The target is a DUF2147 domain-containing protein from Shimia thalassica.

Target sequence: MKTALRSVAIAATILTAGLAQADILGTWRTEPSDGATLDVKIAACGDALCGHVVDVNGGADASLIGTQIIKGMTGSDAAGYSGGQIFAPDTGKWYRSKISRSGNNISVSGCVAGGLICRSQIWTTR

Starting antibody Fv, numbered sequentially along each chain (H: heavy, L: light, target residues unprefixed): VH: EVQLVQSGGDLVQPGGSLRLSCAVSGFTISDYDMTWVRQAPGRGLEWVSLIAASGNIAYADSVKGRFTISRDNSKNTLYLQMNSLRVEDTAVYYCARYQLYRLYAFAIQYWGQGTLVTVSS VL: DIQMTQSPSALSASVGDRVTITCQASQDIDHILNWYQQKPGKAPKLLIYDADELNTGVPSRFSGGGSGTDFTFTISSLQPEDIATYYCHQFYSAVQTFGQGTKVELK

Co-folded model of the target and the binder:
């Protein structure tokens, strides 16, 4: 049936376009910690978003370059980004996390209790 | 310096009401997650309620519908309104503040001195 | 609710002894577990957060470990001032819970 095939193609296109339109794609600079910052590239990885350190600043350890610090993140600007985790190099642990737009920046949050309690940082575009 | 100063503890009869207060200084109460934790005489710690900086609230099942956590940001004060009090609510009540150091710090860092609530005929 | 079971409920040790307390969660709580010290008549004091992170100003003889359901708290060399009751605490769920406590006494 032509209508069913066209509908499936449109839905598949919308799904692909939705992932390609994630506003948090790109390179973001973390909040300073003792003057040190990381530049993190958020990109598509399969059906999710991932983040890797692409640069370090302010005395941060250059061996962190290439480290994955975001995995499994899904969503959109409208719904927010969730279901993923963020790696903290100082603790060596992965934490359940959320990401949202905060004006021209992103708010990166570690959460507990199903999101009832969160701690947030603002990352700025590079 | 961070201080949490509690008041409002008393002896009340079952079915009575009481409001506990926790005046804070050294920080702005609305920037932090706050909690009440109680300890019955000779017993362990029991979480009672929290109010997040965001305004999200949670209660232990044992107090839902009877206790109300609130804050007055202009007075920098946390409250616990306790209604329909029962003998098993007898405890030292602590107000406390969670950490706000990092994305992953979710422990109770600063504690008030505690105030005794006794529910008895 | 997530139940937190501490072991032992009480122990006696000598100054200089290594002390280990365990805490078991009824379900996986990642590493969202904290340890508190409480002395008689005093409010609790945070020692360890996030399973193994030492709170500021806490002596290095205190440590924590574990993840998932099984956690440990260790005092590497017991001091007289460490006589207290110790509690584990989970904040993985909205309903927070504490272990029953472990009373540490001098022999």
């Amino acid at each position: 049936m032509k209508t069913a095939l066209r509908s499936v193609a449109i839905a598949a296109t919308i799904l692909t376009a939705g992932l390609a339109q994630a506003d948090i794609l790109g390179t973001w600079r973390t909040e300073p910690s003792d003057g040190a910052t990381l530049d993190v590239k958020i990109a598509a990885c399969g059906d999710a978003l991932c983040g890797h350190v692409v640069d370090v600043n302010g005395g941060a350890d250059a061996s962190l370059i290439g480290t994955q610090i975001i995995k499994g993140m899904t969503g959109s600007d409208a719904a927010g980004y969730s279901g993923g985790q963020i790696f903290a190099p100082d603790t060596g642990k992965w934490y359940r996390s959320k990401i949202s737009r905060s004006g021209n920046n992103i708010s990166v949050s570690g959460c507990v209790a199903g999101g009832l309690i969160c701690r947030s940082q603002i990352w700025t575009t590079r | 310096e961070v201080q949490l100063v509690q008041s409002g503890g008393d002896l009340v009869q079952p079915g009575g009401s009481l409001r506990l207060s926790c005046a804070v200084s050294g920080f702005t109460i609305s920037d932090y997650d706050m909690t009440w934790v109680r300890q019955a005489p000779g017993r362990g710690l029991e979480w009672v309620s929290l109010i997040a900086a965001s305004g999200n609230i949670a209660y232990a099942d044992s107090v839902k519908g009877r206790f109300t956590i609130s804050r007055d940001n202009s007075k920098n004060t946390l409250y616990l309104q306790m209604n329909s009090l029962r003998v098993e609510d007898t405890a030292v009540y602590y107000c406390a503040r969670y950490q706000l150091y990092r994305l992953y710090a979710f422990a109770i860092q600063y504690w008030g001195q505690g105030t005794l609530v006794t529910v008895s005929s | 609710d997530i139940q937190m079971t501490q072991s032992p409920s009480a122990l006696s040790a000598s100054v200089g002894d290594r002390v280990t307390i365990t805490c078991q969660a009824s379900q996986d709580i990642d590493h969202i577990l904290n340890w508190y010290q409480q002395k008689p008549g005093k409010a609790p004091k945070l020692l360890i957060y996030d399973a193994d992170e030492l709170n500021t100003g806490v002596p290095s003889r205190f440590s924590g470990g574990g993840s998932g359901t099984d956690f440990t708290f260790t005092i590497s060399s017991l001091q007289p001032e460490d006589i207290a009751t110790y509690y584990c605490h989970q904040f993985y769920s909205a309903v927070q819970t504490f272990g029953q406590g472990t009373k540490v006494e001098l022999k």

All structures and outcomes here are computed predictions, untested by experiment.

The H:I57S variant is predicted to perform on par with its parent, the starting design. In CDR-H2, the isoleucine only grazes the target's L116, and serine makes no lasting contact. Little seems to depend on this side chain, and the parent stays.

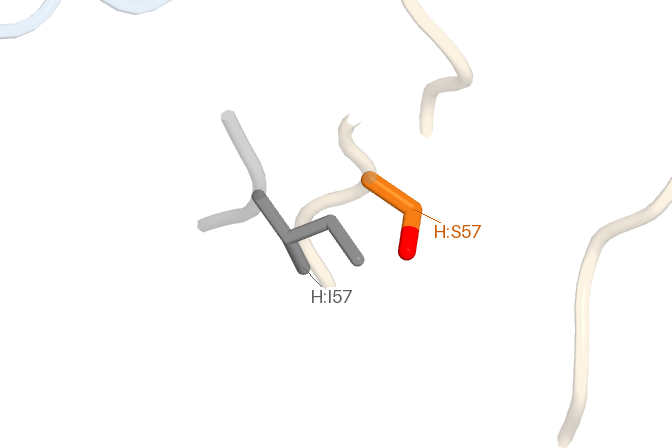
H:I57S, with no target residue near enough to draw; close-ups show old side chains in gray, new ones in orange and target residues in blue. Only one of the repeated predictions is pictured each time, with dashes for its possible hydrogen bonds; some don't hold up in repeat predictions, and the text doesn't count them.

H:D33E + L:S93P probably impairs binding. The longer acid in CDR-H1 keeps the salt bridge to R119 and the contact with I117, while the CDR-L3 proline, like serine, only skims the loop around A113. Elsewhere, H:F106 loses C111. Extra length or a stiffer backbone could be unsettling the fit, but the two cannot be separated here. Neither is kept.

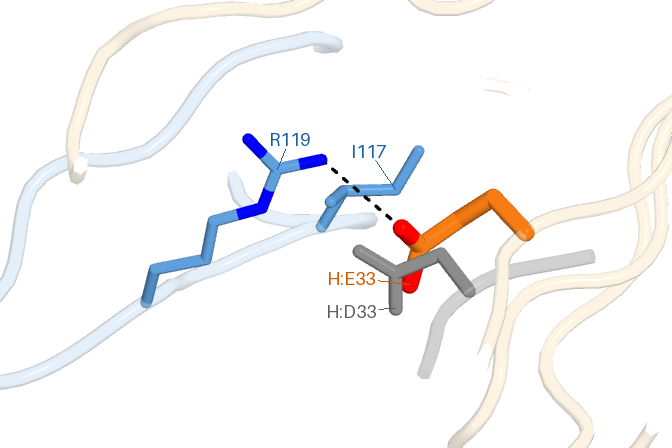
H:D33E with the target's I117 and R119.

With H:N56H + H:L103E in place, predicted binding is about the same as the parent's. Histidine gives up the asparagine's hydrogen bond to the L116 backbone. In CDR-H3, glutamate trades leucine's packing against S109 and R119 through Q121 for a hydrogen bond to Q121, and sits near the similarly charged D90. New contacts from H:Y104 to I86 and L:E53 to T91 may offset these apparent costs. The parent is unchanged.

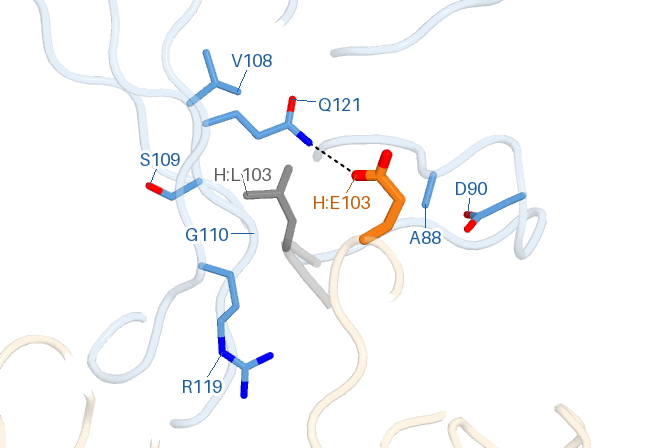
H:L103E among target residues including D90, S109, R119 and Q121.

L:F91L shifts predicted binding favorably. The CDR-L3 phenylalanine lay against V112, A113 and I117. Leucine keeps V112 and forms a backbone-to-backbone hydrogen bond with A113, while its neighbor L:Y92 now bonds to the G114 backbone. H:Y98 picks up I117 and H:Y104 reaches I86, although H:Q99 and H:L103 lose hold of R119. A smaller hydrophobic side chain plausibly lets the two loops pair more snugly. This variant becomes the parent.

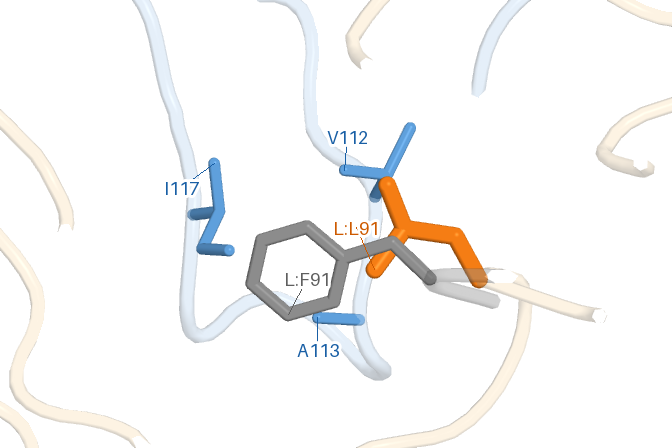
L:F91L with the target's V112, A113 and I117.

The H:L100Y variant is expected to perform worse than this parent. Both side chains rest against R119 from CDR-H3, so the ring adds no new partner. H:Q99 and H:L103 recover their R119 contacts, but H:Y104 loses I86 and G110. The added bulk may shift the loop at H:Y104's expense, and leucine stays.

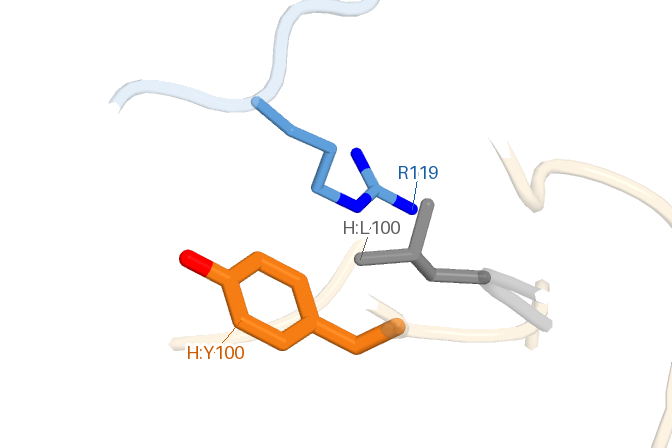
H:L100Y beside the target's R119.

L:D52E probably makes no difference to binding. Either acid forms a salt bridge from CDR-L2 to K93, whose flexible side chain can presumably accommodate both lengths. L:E53 loses its own bridge to that lysine and H:F106 slips off R119, with no evident net cost. The substitution is not carried forward.

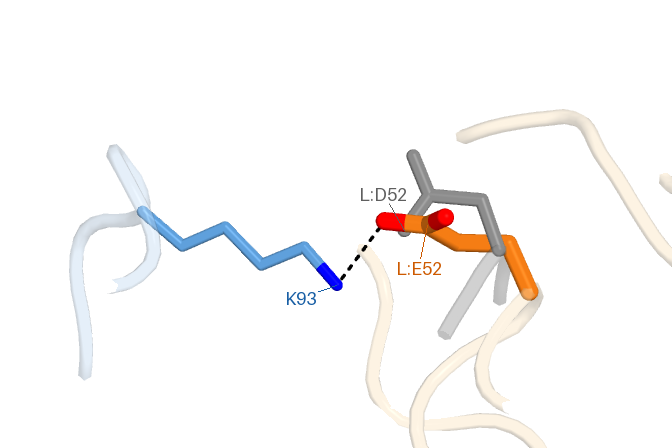
L:D52E beside the target's K93.

With H:Y104F + L:S93A, modelled binding stays about level with the parent's. The CDR-H3 tyrosine lies against I86, Y95, S109 and G110. Phenylalanine keeps Y95 and G110, adds A88, and hydrogen bonds to Y95 through its backbone. The light-chain alanine, like serine, just brushes A113 and G114. Neither hydroxyl appears essential, and the parent stands.

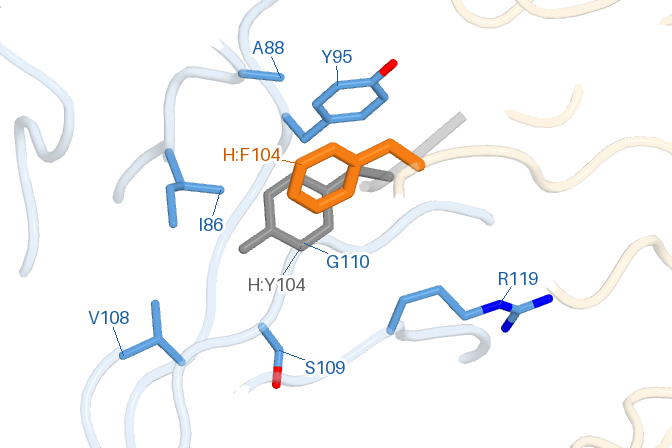
H:Y104F among target residues including I86, A88, Y95 and G110.

H:L50F + L:D52T moves predicted binding in an unfavorable direction. In CDR-H2, phenylalanine presses against A113, L116 and I117, where leucine made only glancing contact, but L:A94 loses L116. Threonine reduces the salt bridge with K93 to a neutral hydrogen bond. Crowding, lost charge or both could be responsible, and the pair is dropped.

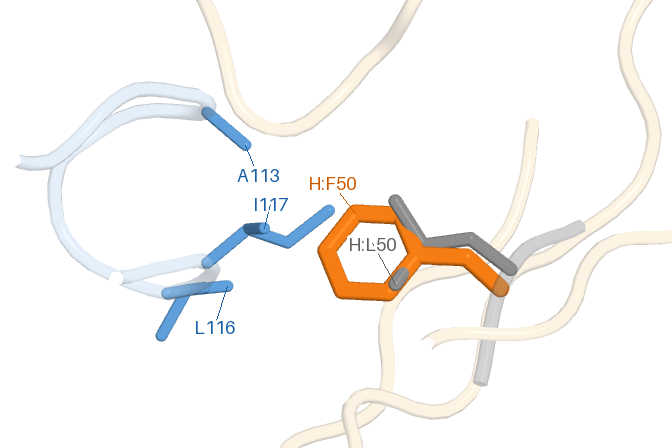
H:L50F with the target's A113, L116 and I117.

The H:R102K + H:Y104R variant is computed to match the parent. H:R102 had a salt bridge to D90 and rested against T91, whereas lysine makes only slight contact with R119 and Q121. The new H:R104 takes over the D90 bridge and keeps Y95, giving up the tyrosine's other partners. Handing the bridge along CDR-H3 may be what preserves the balance. The parent stays.

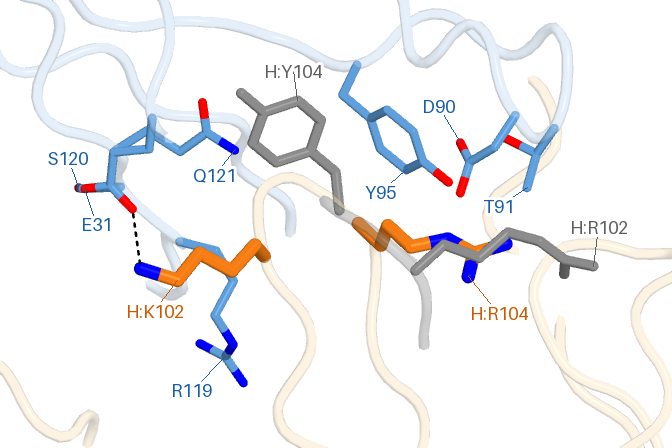
H:R102K + H:Y104R among target residues including D90, T91, Y95 and R119.

H:I57W + L:H31E probably impairs binding severely. Tryptophan remains as peripheral to L116 as isoleucine was. The clearer change is in CDR-L1, where histidine nestled against K93 and Y95 and hydrogen bonded to the W94 backbone. Glutamate holds none of these, despite the lysine's opposite charge. Losing the histidine is the likelier cause, though the tryptophan may contribute. Both are discarded.

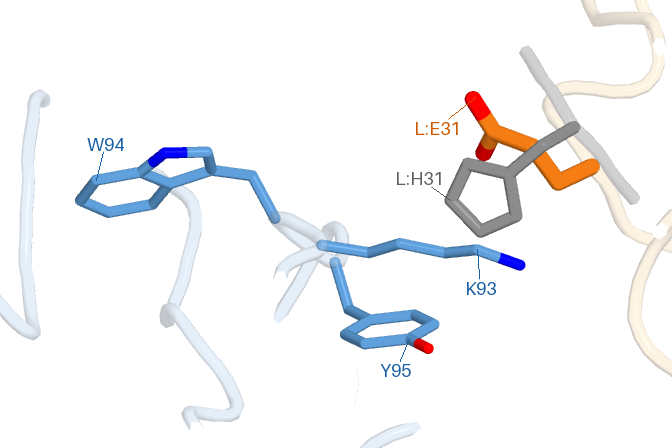
L:H31E with the target's K93, W94 and Y95.

With H:A58R + L:D50E in place, predicted binding is far weaker than the parent's. The CDR-H2 arginine makes fuller contact with L116 than alanine did. In CDR-L2, however, L:D50 had a salt bridge to K93 and a hydrogen bond to Y95, and glutamate retains only a backbone hydrogen bond to K93. Aspartate's shorter reach seems to matter here, although a penalty from the arginine cannot be excluded. The parent is retained.

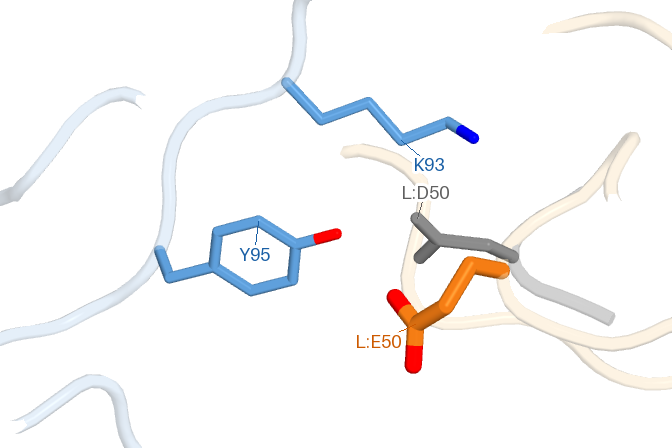
L:D50E with the target's K93 and Y95.

H:D33S + H:L100I changes predicted binding for the better. Serine keeps the contact with I117 but gives up the salt bridge to R119, and isoleucine rests against R119 much as leucine did. The contacts do not explain the gain. Shedding a charge that is costly to desolvate might help, as might a branched side chain steadying CDR-H3, but neither substitution is tested alone. Both enter the new parent.

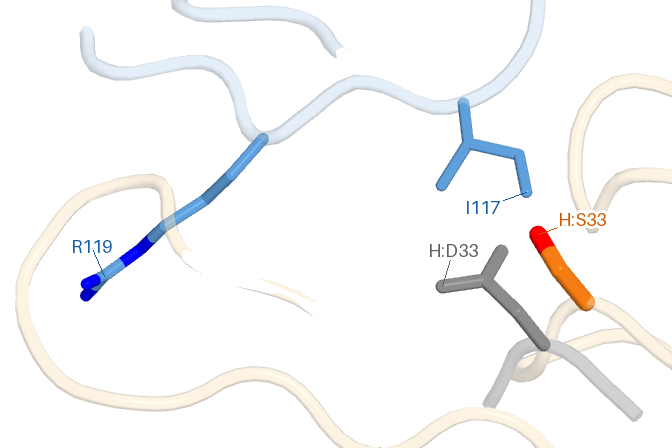
H:D33S with the target's I117 and R119.

The H:Y98I + L:D52S variant is expected to fall short of that parent. Isoleucine in CDR-H3 scarcely reaches I117, which the tyrosine covered, and serine replaces the K93 salt bridge with a hydrogen bond. L:I32 and L:D50 also lose their packing against Y95. This echoes the variant containing L:D52T and suggests that the charge is useful, though both had a second substitution. The parent stays.

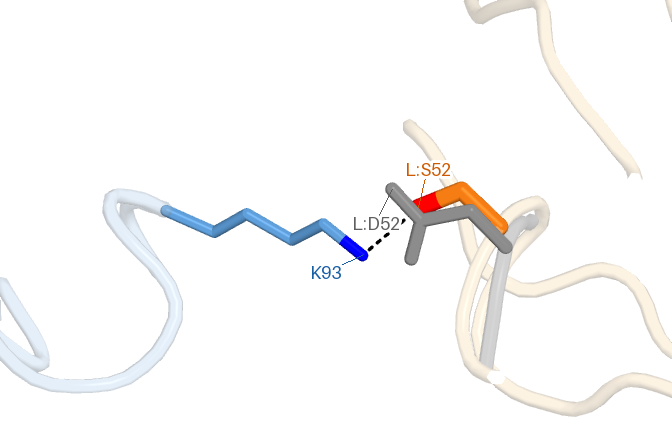
L:D52S beside the target's K93.

H:I57V + H:Y104R probably weakens binding. Valine grazes L116 as isoleucine did. Arginine contacts A88 and Y95 but gives up I86, S109 and G110, and this time, with H:R102 still present, it forms no bridge to D90. H:N56 loses L116, and light-chain packing against Y95 thins. Without that bridge, arginine may have little to offer in place of the ring. Neither substitution is kept.

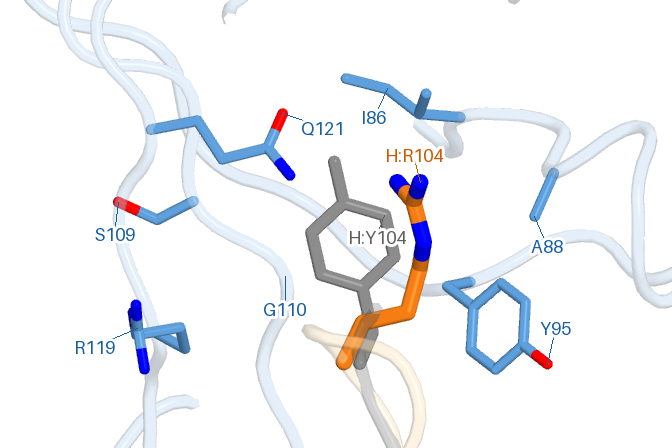
H:Y104R among target residues including I86, A88, Y95 and G110.

The best design overall carries L:F91L + H:D33S + H:L100I. It is predicted to bind far better than the starting design, with a confidently modelled interface.

Final sequence: VH: EVQLVQSGGDLVQPGGSLRLSCAVSGFTISDYSMTWVRQAPGRGLEWVSLIAASGNIAYADSVKGRFTISRDNSKNTLYLQMNSLRVEDTAVYYCARYQIYRLYAFAIQYWGQGTLVTVSS VL: DIQMTQSPSALSASVGDRVTITCQASQDIDHILNWYQQKPGKAPKLLIYDADELNTGVPSRFSGGGSGTDFTFTISSLQPEDIATYYCHQLYSAVQTFGQGTKVELK

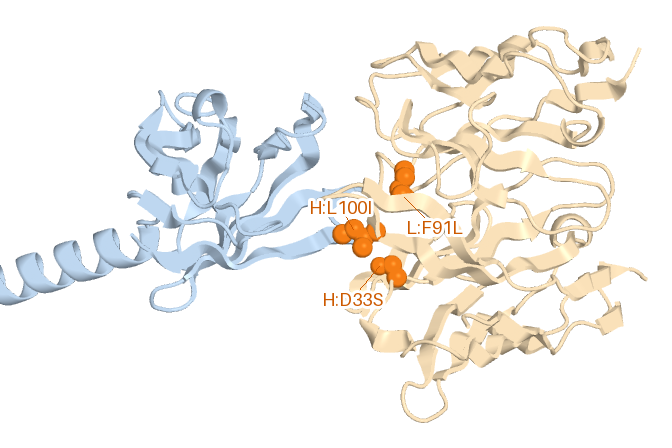
The final complex, with the target in pale blue, the binder in pale orange and side chains that differ from the start as orange spheres.

The predictions favor a binder that grips the target's K93 to Y95 strand with precisely fitted polar groups: histidine at L:31, aspartate at L:50 and an acid at L:52, supported by L:E53. Along the V112 to G114 stretch, they prefer leucine to phenylalanine at L:91, with backbone hydrogen bonds joining CDR-L3 to the target's loop.

On the heavy chain, the favored arrangement has an aromatic ring at H:104 against Y95 and G110, an arginine paired with D90, and H:Y98 and H:F106 covering I117. Serine at H:33 together with isoleucine at H:100 suits the I117 and R119 surface, where a salt bridge appears dispensable.

The predictions argue against tyrosine at H:100 and, with the caution due to paired substitutions, against glutamate at L:31 or L:50 and a neutral residue at L:52. Extra contact around L116 brings no predicted gain in these variants, so preserving the fit at K93 and Y95 looks like the higher priority.